The target is a C-5 cytosine-specific DNA methylase family protein from the Bacillus cereus group, possibly a single domain of it.

Target sequence: MYGINSLSKQQIESLREYMIIFENVEGLKNLKNKESLQEILYRFEKFLYQNEFILNFDYISWGKTEKVDRYIKNENVVKEANLITIKKLLTYHLRMNRFYEGYLCDVIYIGHMSCIIRRLMKIAKDTLNNN

Starting binder sequence: DADFRRRLRDELDEQLREWESDYRRLKAEGYLDDGPFGELSPEARARNIARAAYQLGQDGLSPEERRERAPDVREAAAEVYDRALAFARRVEAQ

Structure prediction before any mutation:
Amino acid sequence: MYGINSLSKQQIESLREYMIIFENVEGLKNLKNKESLQEILYRFEKFLYQNEFILNFDYISWGKTEKVDRYIKNENVVKEANLITIKKLLTYHLRMNRFYEGYLCDVIYIGHMSCIIRRLMKIAKDTLNNN
Amino acid sequence: DADFRRRLRDELDEQLREWESDYRRLKAEGYLDDGPFGELSPEARARNIARAAYQLGQDGLSPEERRERAPDVREAAAEVYDRALAFARRVEAQ
């Protein structure tokens, strides 16, 4: 069931909101007590699950084979990834966050999460423009 | 509420069992020795799953309910921490 699907307009708008939040790295590092970065990350995680961006697959084997560090270190690899690969990458990061304190924070701080979201939005825009 | 505490702990037990299974696999594959963002201690890993447990316990609660249930959720998350830490130390000792 997890083939390539076009994103809904509602999904695209939500992704844009998260992209804006995550691009403001200095704002995230200086968050006041009203809402912690961890609460933002939890809501983002729930959003990803609720909108079918998280896949049920062997992320451990995939991460080894694909050498996920390639995606982290090279923005161009992310910019050319297809939708399924982006969903696998998101899944990998959410799962690894359960084993590394601050993992998602660091993924965001280095700009990798924003790169992923931009790629998702470009895939969605290309789909809408071709329809 | 005793029903809330029971349901919370049942769900956290399931999450912890899944986490333990993945832990063994990641350790066997060498992932837990090197992280893309540095080396992690068993304590850091236990804190991370405990934080996720706390967030899960707060899920779906109104602000008033979050305050009311916070002691129960905090206690359940602390139990997850203790269990996860003991597990991680046993795996790392092998």

Nothing was measured in a lab, so every structure and every outcome described here is a computed prediction.

The first mutant combined E18Q and D22L in the binder's first helix. E18 had only grazed the target's R95 and R98, whereas D22 had formed a hydrogen bond with the target's Y59 and rested against Y59, I60 and F99. Predicted affinity decreased sharply, and the starting design remained the parent. The mutant could not be placed reliably on the target. D22L was the likelier cause, since leucine cannot accept a hydrogen bond from a tyrosine hydroxyl, but neither mutation was tested alone.

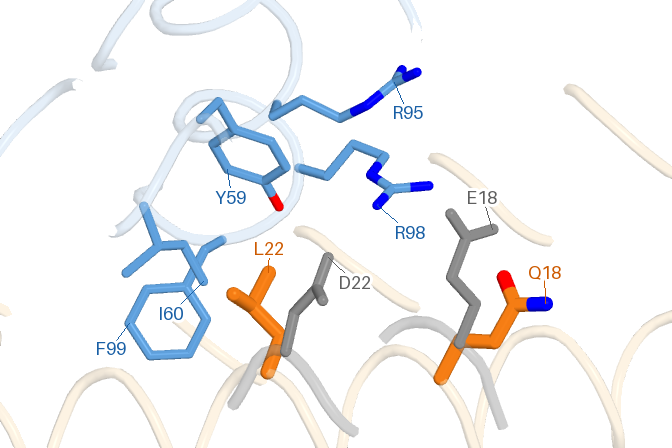
Binder mutations D22L and E18Q near the target's Y59, I60, R95, R98 and F99, with old side chains in gray, new ones in orange and target residues in blue. Each close-up shows one of several predicted models, with close polar atoms joined by dashes; only those that persist from model to model count as bonds in the text.

L26R and E29K came next, farther along the same helix. L26 had sat on a hydrophobic patch made by the target's I60, M96 and F99, and E29 had formed a salt bridge with the target's K64. Together these mutations were expected to hurt badly, and they were dropped. No dependable binding mode emerged. Either could plausibly have been responsible: arginine brought a charge to a nonpolar surface, and lysine replaced an attraction to K64 with a likely repulsion.

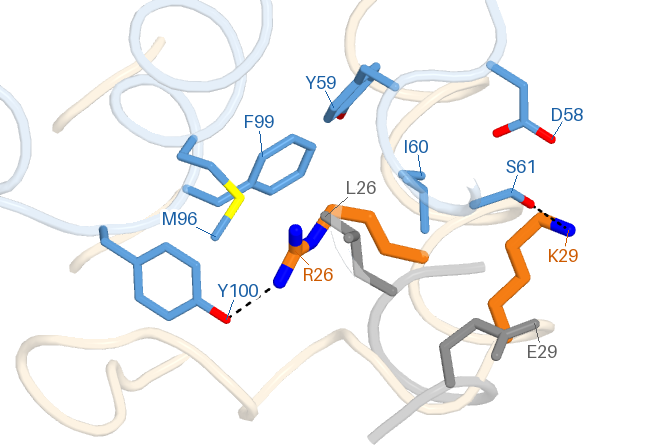
Binder mutations L26R and E29K, with the target's I60, M96, F99 and neighboring residues.

Another mutant paired L26V with F37Y, in the loop between the binder's first two helices. L26 had covered the target's I60, M96 and F99, while F37 had lain against its I72, Y103, D106, V107 and I110. Predicted affinity was about the same, so the parent stayed. The shorter V26 still reached I60 and F99 but not M96, and Y37 moved over to M96 and Y100. Binder D22 gained a salt bridge to the target's R98, while binder E29 lost its bridge to K64, W19 its hydrogen bond to the R98 backbone, and R45 its contact with F99. Gains and losses may have canceled in this rearranged interface.

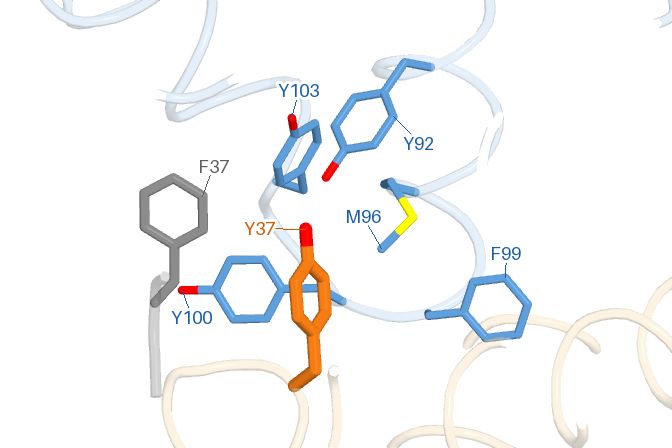
Binder mutation F37Y, with the old binder laid onto the new pose, beside the target's Y92, M96, F99, Y100 and Y103.

Q15M changed a first-helix residue that had made only glancing contact with the target's R98. It was expected to make little difference and was not kept. Methionine brushed R98 just as lightly, which suggested that the position was too peripheral for a more hydrophobic side chain to matter. Elsewhere, binder F37 traded the target's V107 and I110 for Y100, and binder R45 lost touch with F99.

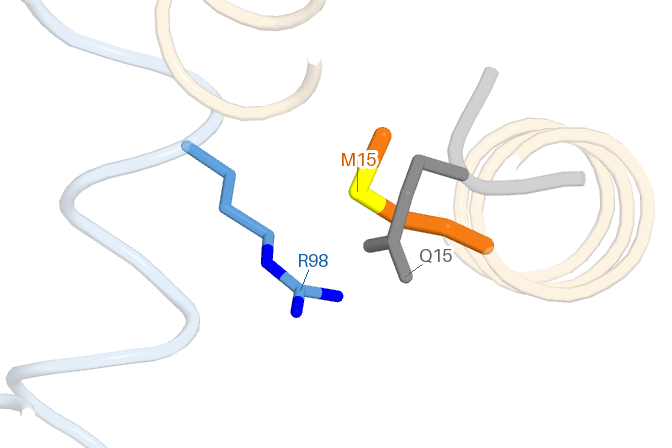
Binder mutation Q15M beside the target's R98.

D22F and R25E were then made together, about a helical turn apart. D22 had supplied the hydrogen bond to the target's Y59, and R25 had formed a salt bridge with the target's D58 while leaning on I60. The result was a large decrease in predicted affinity, and the parent was retained. The modelled complex was too uncertain to read for contacts. Phenylalanine, like leucine before it, could not replace the hydrogen bond of D22, and glutamate would have faced D58 with a like charge. The two effects could not be separated.

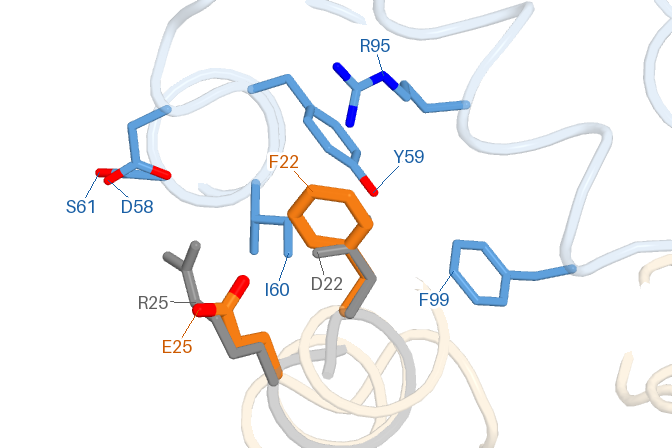
Binder mutations D22F and R25E, with the target's D58, Y59, I60, S61, R95 and F99.

R25W altered only the arginine that had paired with the target's D58 and touched I60. This single mutation was expected to hurt severely and was discarded. Again the binder had no well-defined position on the target. The lost charge may have contributed, but a broad, rigid indole may also have fitted poorly where a slender, flexible side chain had lain along I60.

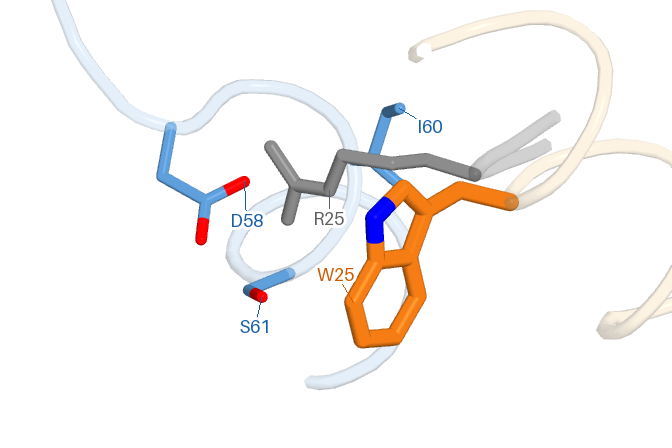
Binder mutation R25W near the target's D58, I60 and S61.

The following mutant carried P36L in the loop and Q55D in the second helix. P36 had been in marginal contact with the target's D69 and Y103, and Q55 had rested on the target's Y42. Predicted affinity increased, and this mutant became the parent. L36 made no consistent contact with the target in this model, and D55 still lay against Y42, so the contacts did not explain the gain. Removing proline could have freed the loop backbone, and aspartate could have suited the nearby basic K46 of the target, but neither mutation could be credited separately.

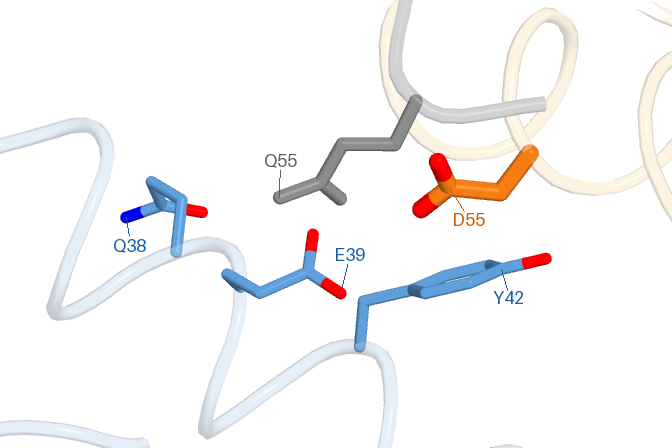
Binder mutation Q55D with the target's Q38, E39 and Y42.

R45F replaced a second-helix arginine that had lain on the target's F99 and formed a hydrogen bond with its backbone. The mutation was expected to help greatly, and it was carried forward. F45 sat against F99, binder L40 joined it there, and binder S41 formed a backbone-to-backbone hydrogen bond with the same residue. In exchange, binder W19 lost its contact with F99 and its hydrogen bond to the R98 backbone, and binder N48 lost one to the Y100 backbone. A wholly nonpolar ring probably buried F99 more favorably than a charged side chain had, and it may have helped the loop settle against the target.

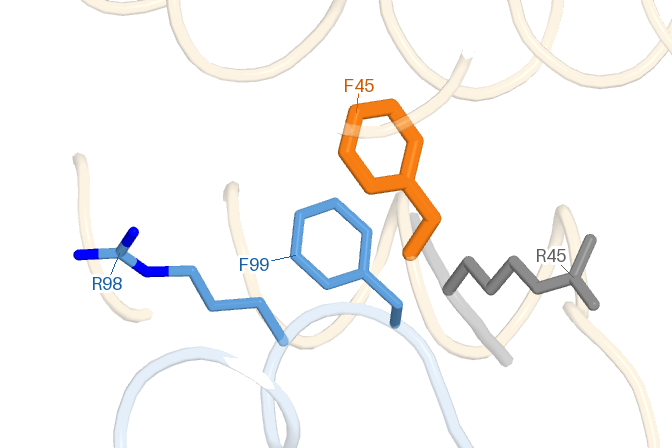
Binder mutation R45F beside the target's R98 and F99.

Two adjacent loop residues changed in the mutant with E39D and L40E. E39 had scarcely reached the target's Y100, whereas L40 had nestled against both F99 and Y100. Predicted affinity decreased, leaving the parent in place. E40 touched Y100 but not F99, and the backbone hydrogen bond between binder S41 and F99 disappeared. New interactions, including a backbone hydrogen bond from D39 to the target's E101 and a salt bridge from binder D59 to the target's K46, did not compensate. The likeliest problem was a carboxylate taking the place of a leucine beside aromatic rings.

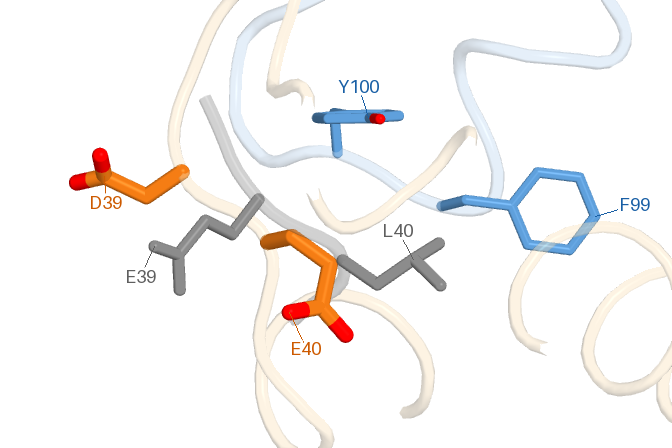
Binder mutations L40E and E39D near the target's F99 and Y100.

N48M targeted a second-helix asparagine that had formed a hydrogen bond with the backbone of the target's N97 and touched R98. It was expected to hurt, and it was not adopted. M48 spread across N97, R98 and E101 but made no hydrogen bond. Binder S41 also lost its backbone bond to F99, and binder A44 its contact with E101. Exposed target backbone at this spot seemed to need a polar partner more than extra hydrophobic coverage.

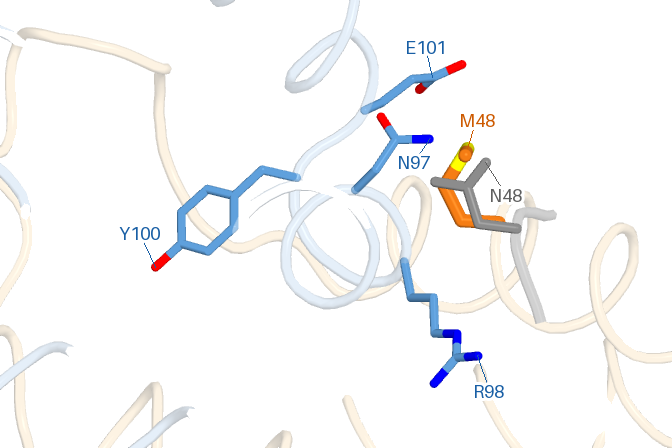
Binder mutation N48M with the target's N97, R98, Y100 and E101.

L26Y was tried alongside L36N. L26 had occupied the target's I60, M96 and F99 patch, and L36, in the current parent, had touched the target's I72. A steep decrease in predicted affinity ruled this mutant out. It yielded no trustworthy arrangement of the complex. Tyrosine may have been too bulky for a site that accommodated leucine and valine, although making position 36 polar could also have contributed.

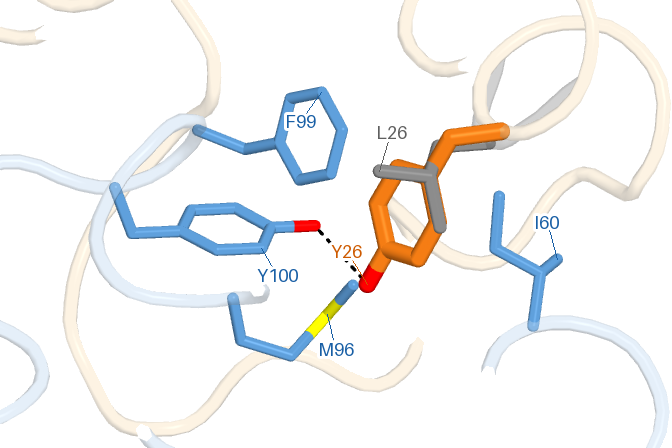
Binder mutation L26Y near the target's I60, M96, F99 and Y100.

The next pair was D34L in the loop and A50V in the second helix. D34 had only skimmed the target's K73, and A50 had made no lasting contact with the target. Together they were expected to help, and the mutant took over as the parent. L34 lay against the target's D69, I72 and K73, while V50 still had no steady partner on the target. Binder W19 regained F99 and binder N48 added a hydrogen bond to the R98 backbone, although A44 lost E101. Leucine covering I72 and the nonpolar stem of K73 was the most direct explanation, but an indirect effect of V50 on the binder's own structure remained possible.

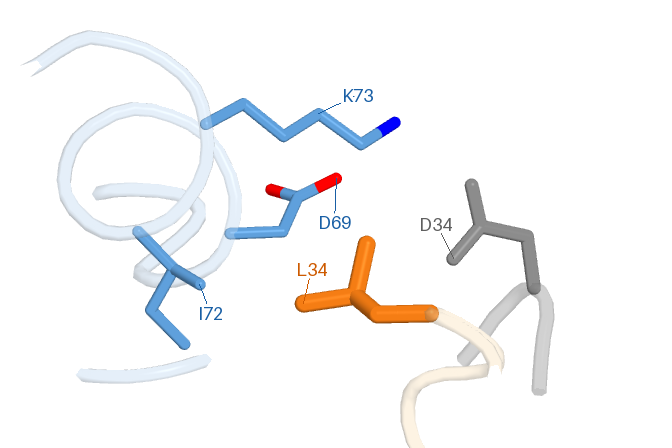
Binder mutation D34L with the target's D69, I72 and K73.

R25M and N48S changed one residue in each of the first two helices. R25 had paired with the target's D58, formed a hydrogen bond with S61 and lain along I60. N48 had formed hydrogen bonds with the backbone of the target's N97 and R98. Predicted affinity hardly moved, and the parent was kept. M25 preserved only the I60 contact, and S48 retained the bond to R98. Binder D55 also gained a salt bridge to the target's K46, which may have offset some loss. The D58 salt bridge thus appeared dispensable in this setting, pointing to shape as the likelier problem with the earlier tryptophan. Serine, unlike methionine at position 48, could still engage the target backbone.

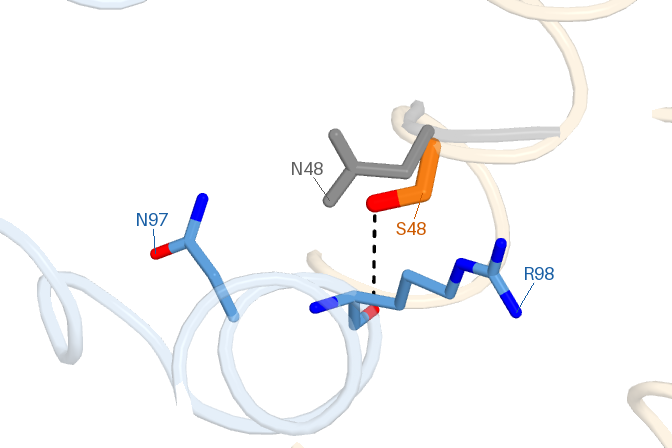
Binder mutation N48S beside the target's N97 and R98.

L26M returned to the leucine that had rested on the target's I60, M96 and F99. Predicted affinity decreased, so leucine stayed. M26 touched the same residues, and binder F37 even added a contact with the target's D106, so the contacts offered no explanation. A compact, branched side chain may simply have fitted better than a longer, more flexible one, consistent with valine having been tolerated in an earlier double mutant.

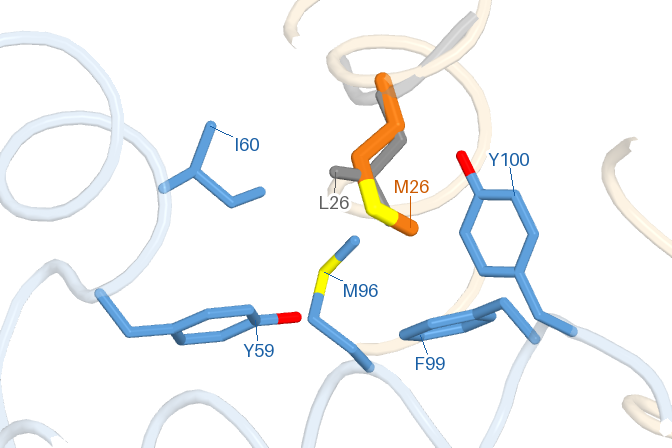
Binder mutation L26M with the target's Y59, I60, M96, F99 and Y100.

E39D was next made on its own, at a loop position that had lightly brushed the target's F99 and Y100. It was expected neither to help nor to hurt, and the parent was unchanged. D39 remained just as peripheral, although binder Y31 picked up contact with the target's K64 and a hydrogen bond to its backbone. The parent differed from the one used for E39D with L40E, but this result supported L40E as the source of that earlier decrease.

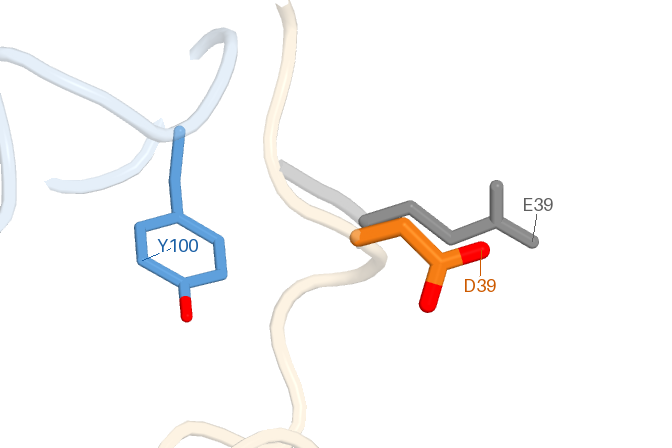
Binder mutation E39D near the target's Y100.

Y31F removed the hydroxyl from a loop residue that had lain against the target's M96 and Y100. Predicted affinity stayed roughly level, and the mutation was not taken forward. F31 shifted to the target's I60, G63, K64 and Y92, while binder D55 gained a salt bridge to K46. The hydroxyl appeared unnecessary, perhaps because a ring here could find comparable support on either surface.

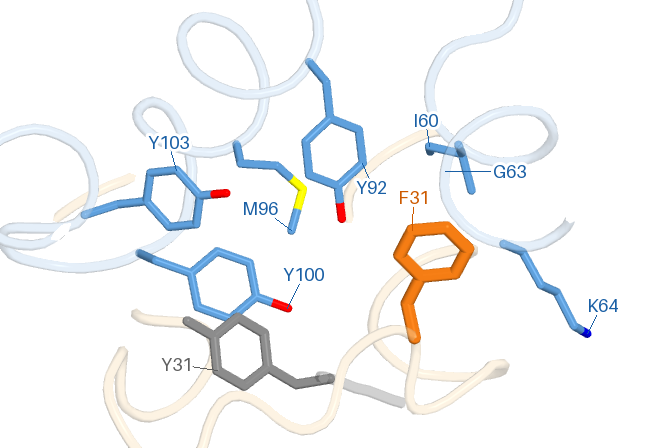
Binder mutation Y31F with the target's I60, G63, K64, Y92, M96, Y100 and Y103.

F45Y added a hydroxyl to the second-helix ring that had sat on the target's F99, at a position whose backbone had formed a hydrogen bond with that of R98. This was expected to hurt substantially, and phenylalanine was retained. Y45 still touched F99, but the backbone bond was gone, binder W19 lost F99, and binder R51 lost the target's Y42. The hydroxyl may have crowded a snug, nonpolar site and displaced both helices. That would fit the preference for phenylalanine over arginine as well.

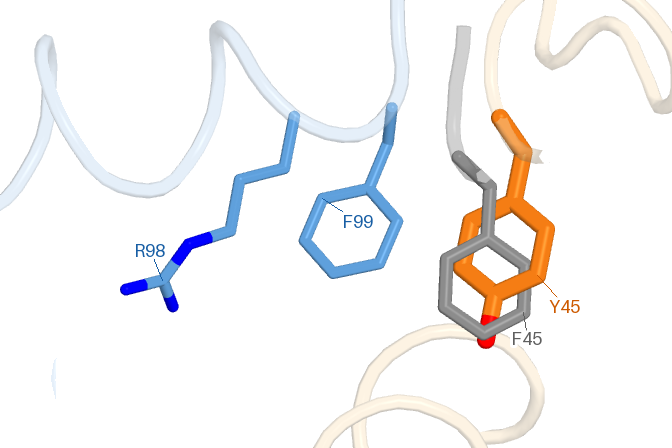
Binder mutation F45Y beside the target's R98 and F99.

The best design overall was the parent established by D34L and A50V, which also carried P36L, Q55D and R45F. Its predicted affinity was far higher than that of the starting design, and its interface was modelled with confidence.

Final binder sequence: DADFRRRLRDELDEQLREWESDYRRLKAEGYLDLGLFGELSPEAFARNIVRAAYDLGQDGLSPEERRERAPDVREAAAEVYDRALAFARRVEAQ

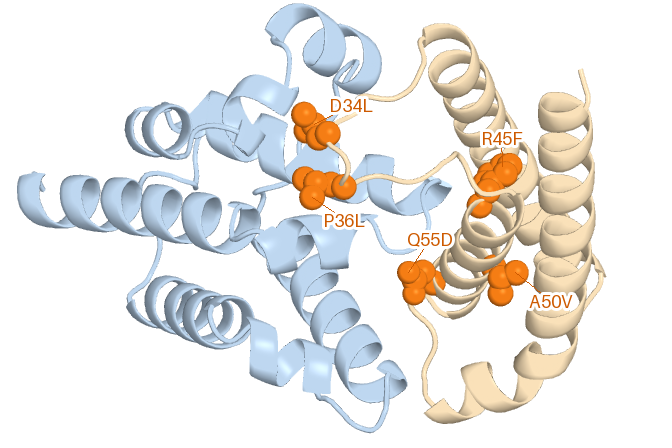
The whole final complex, with the target in pale blue, the binder in pale orange and the side chains that differ from the start as orange spheres.

The predictions favored a binder that surrounded the target's F99 with well-fitted, largely nonpolar side chains. Binder F45 was the clearest preference, supported by W19, Y23 and L26, the last of which also covered I60 and M96. In the loop, the favored design placed an aromatic residue at 31 near M96 and Y100, L40 on Y100, and L34, L36 and F37 across the target surface formed by I72, Y103 and I110. The leucines at 34 and 36 each arrived with another mutation, so their individual value was less certain.

Around this core, the predictions favored a small polar residue at binder position 48 for the backbone of the target's N97 and R98, D22 for Y59, and a slender side chain at 25 along I60. The final model also paired binder R47 with the target's E101, R51 with E45 and D55 with Y42, although none of these was tested in isolation. Positions 15 and 39 were indifferent to the mutations tried. The clearest things to avoid were tyrosine or arginine at 45, tryptophan at 25, and methionine at 26 or 48. Double mutants also argued, less directly, against a hydrophobic residue at 22, a bulky or charged one at 26, and a negative charge at 25 or 40.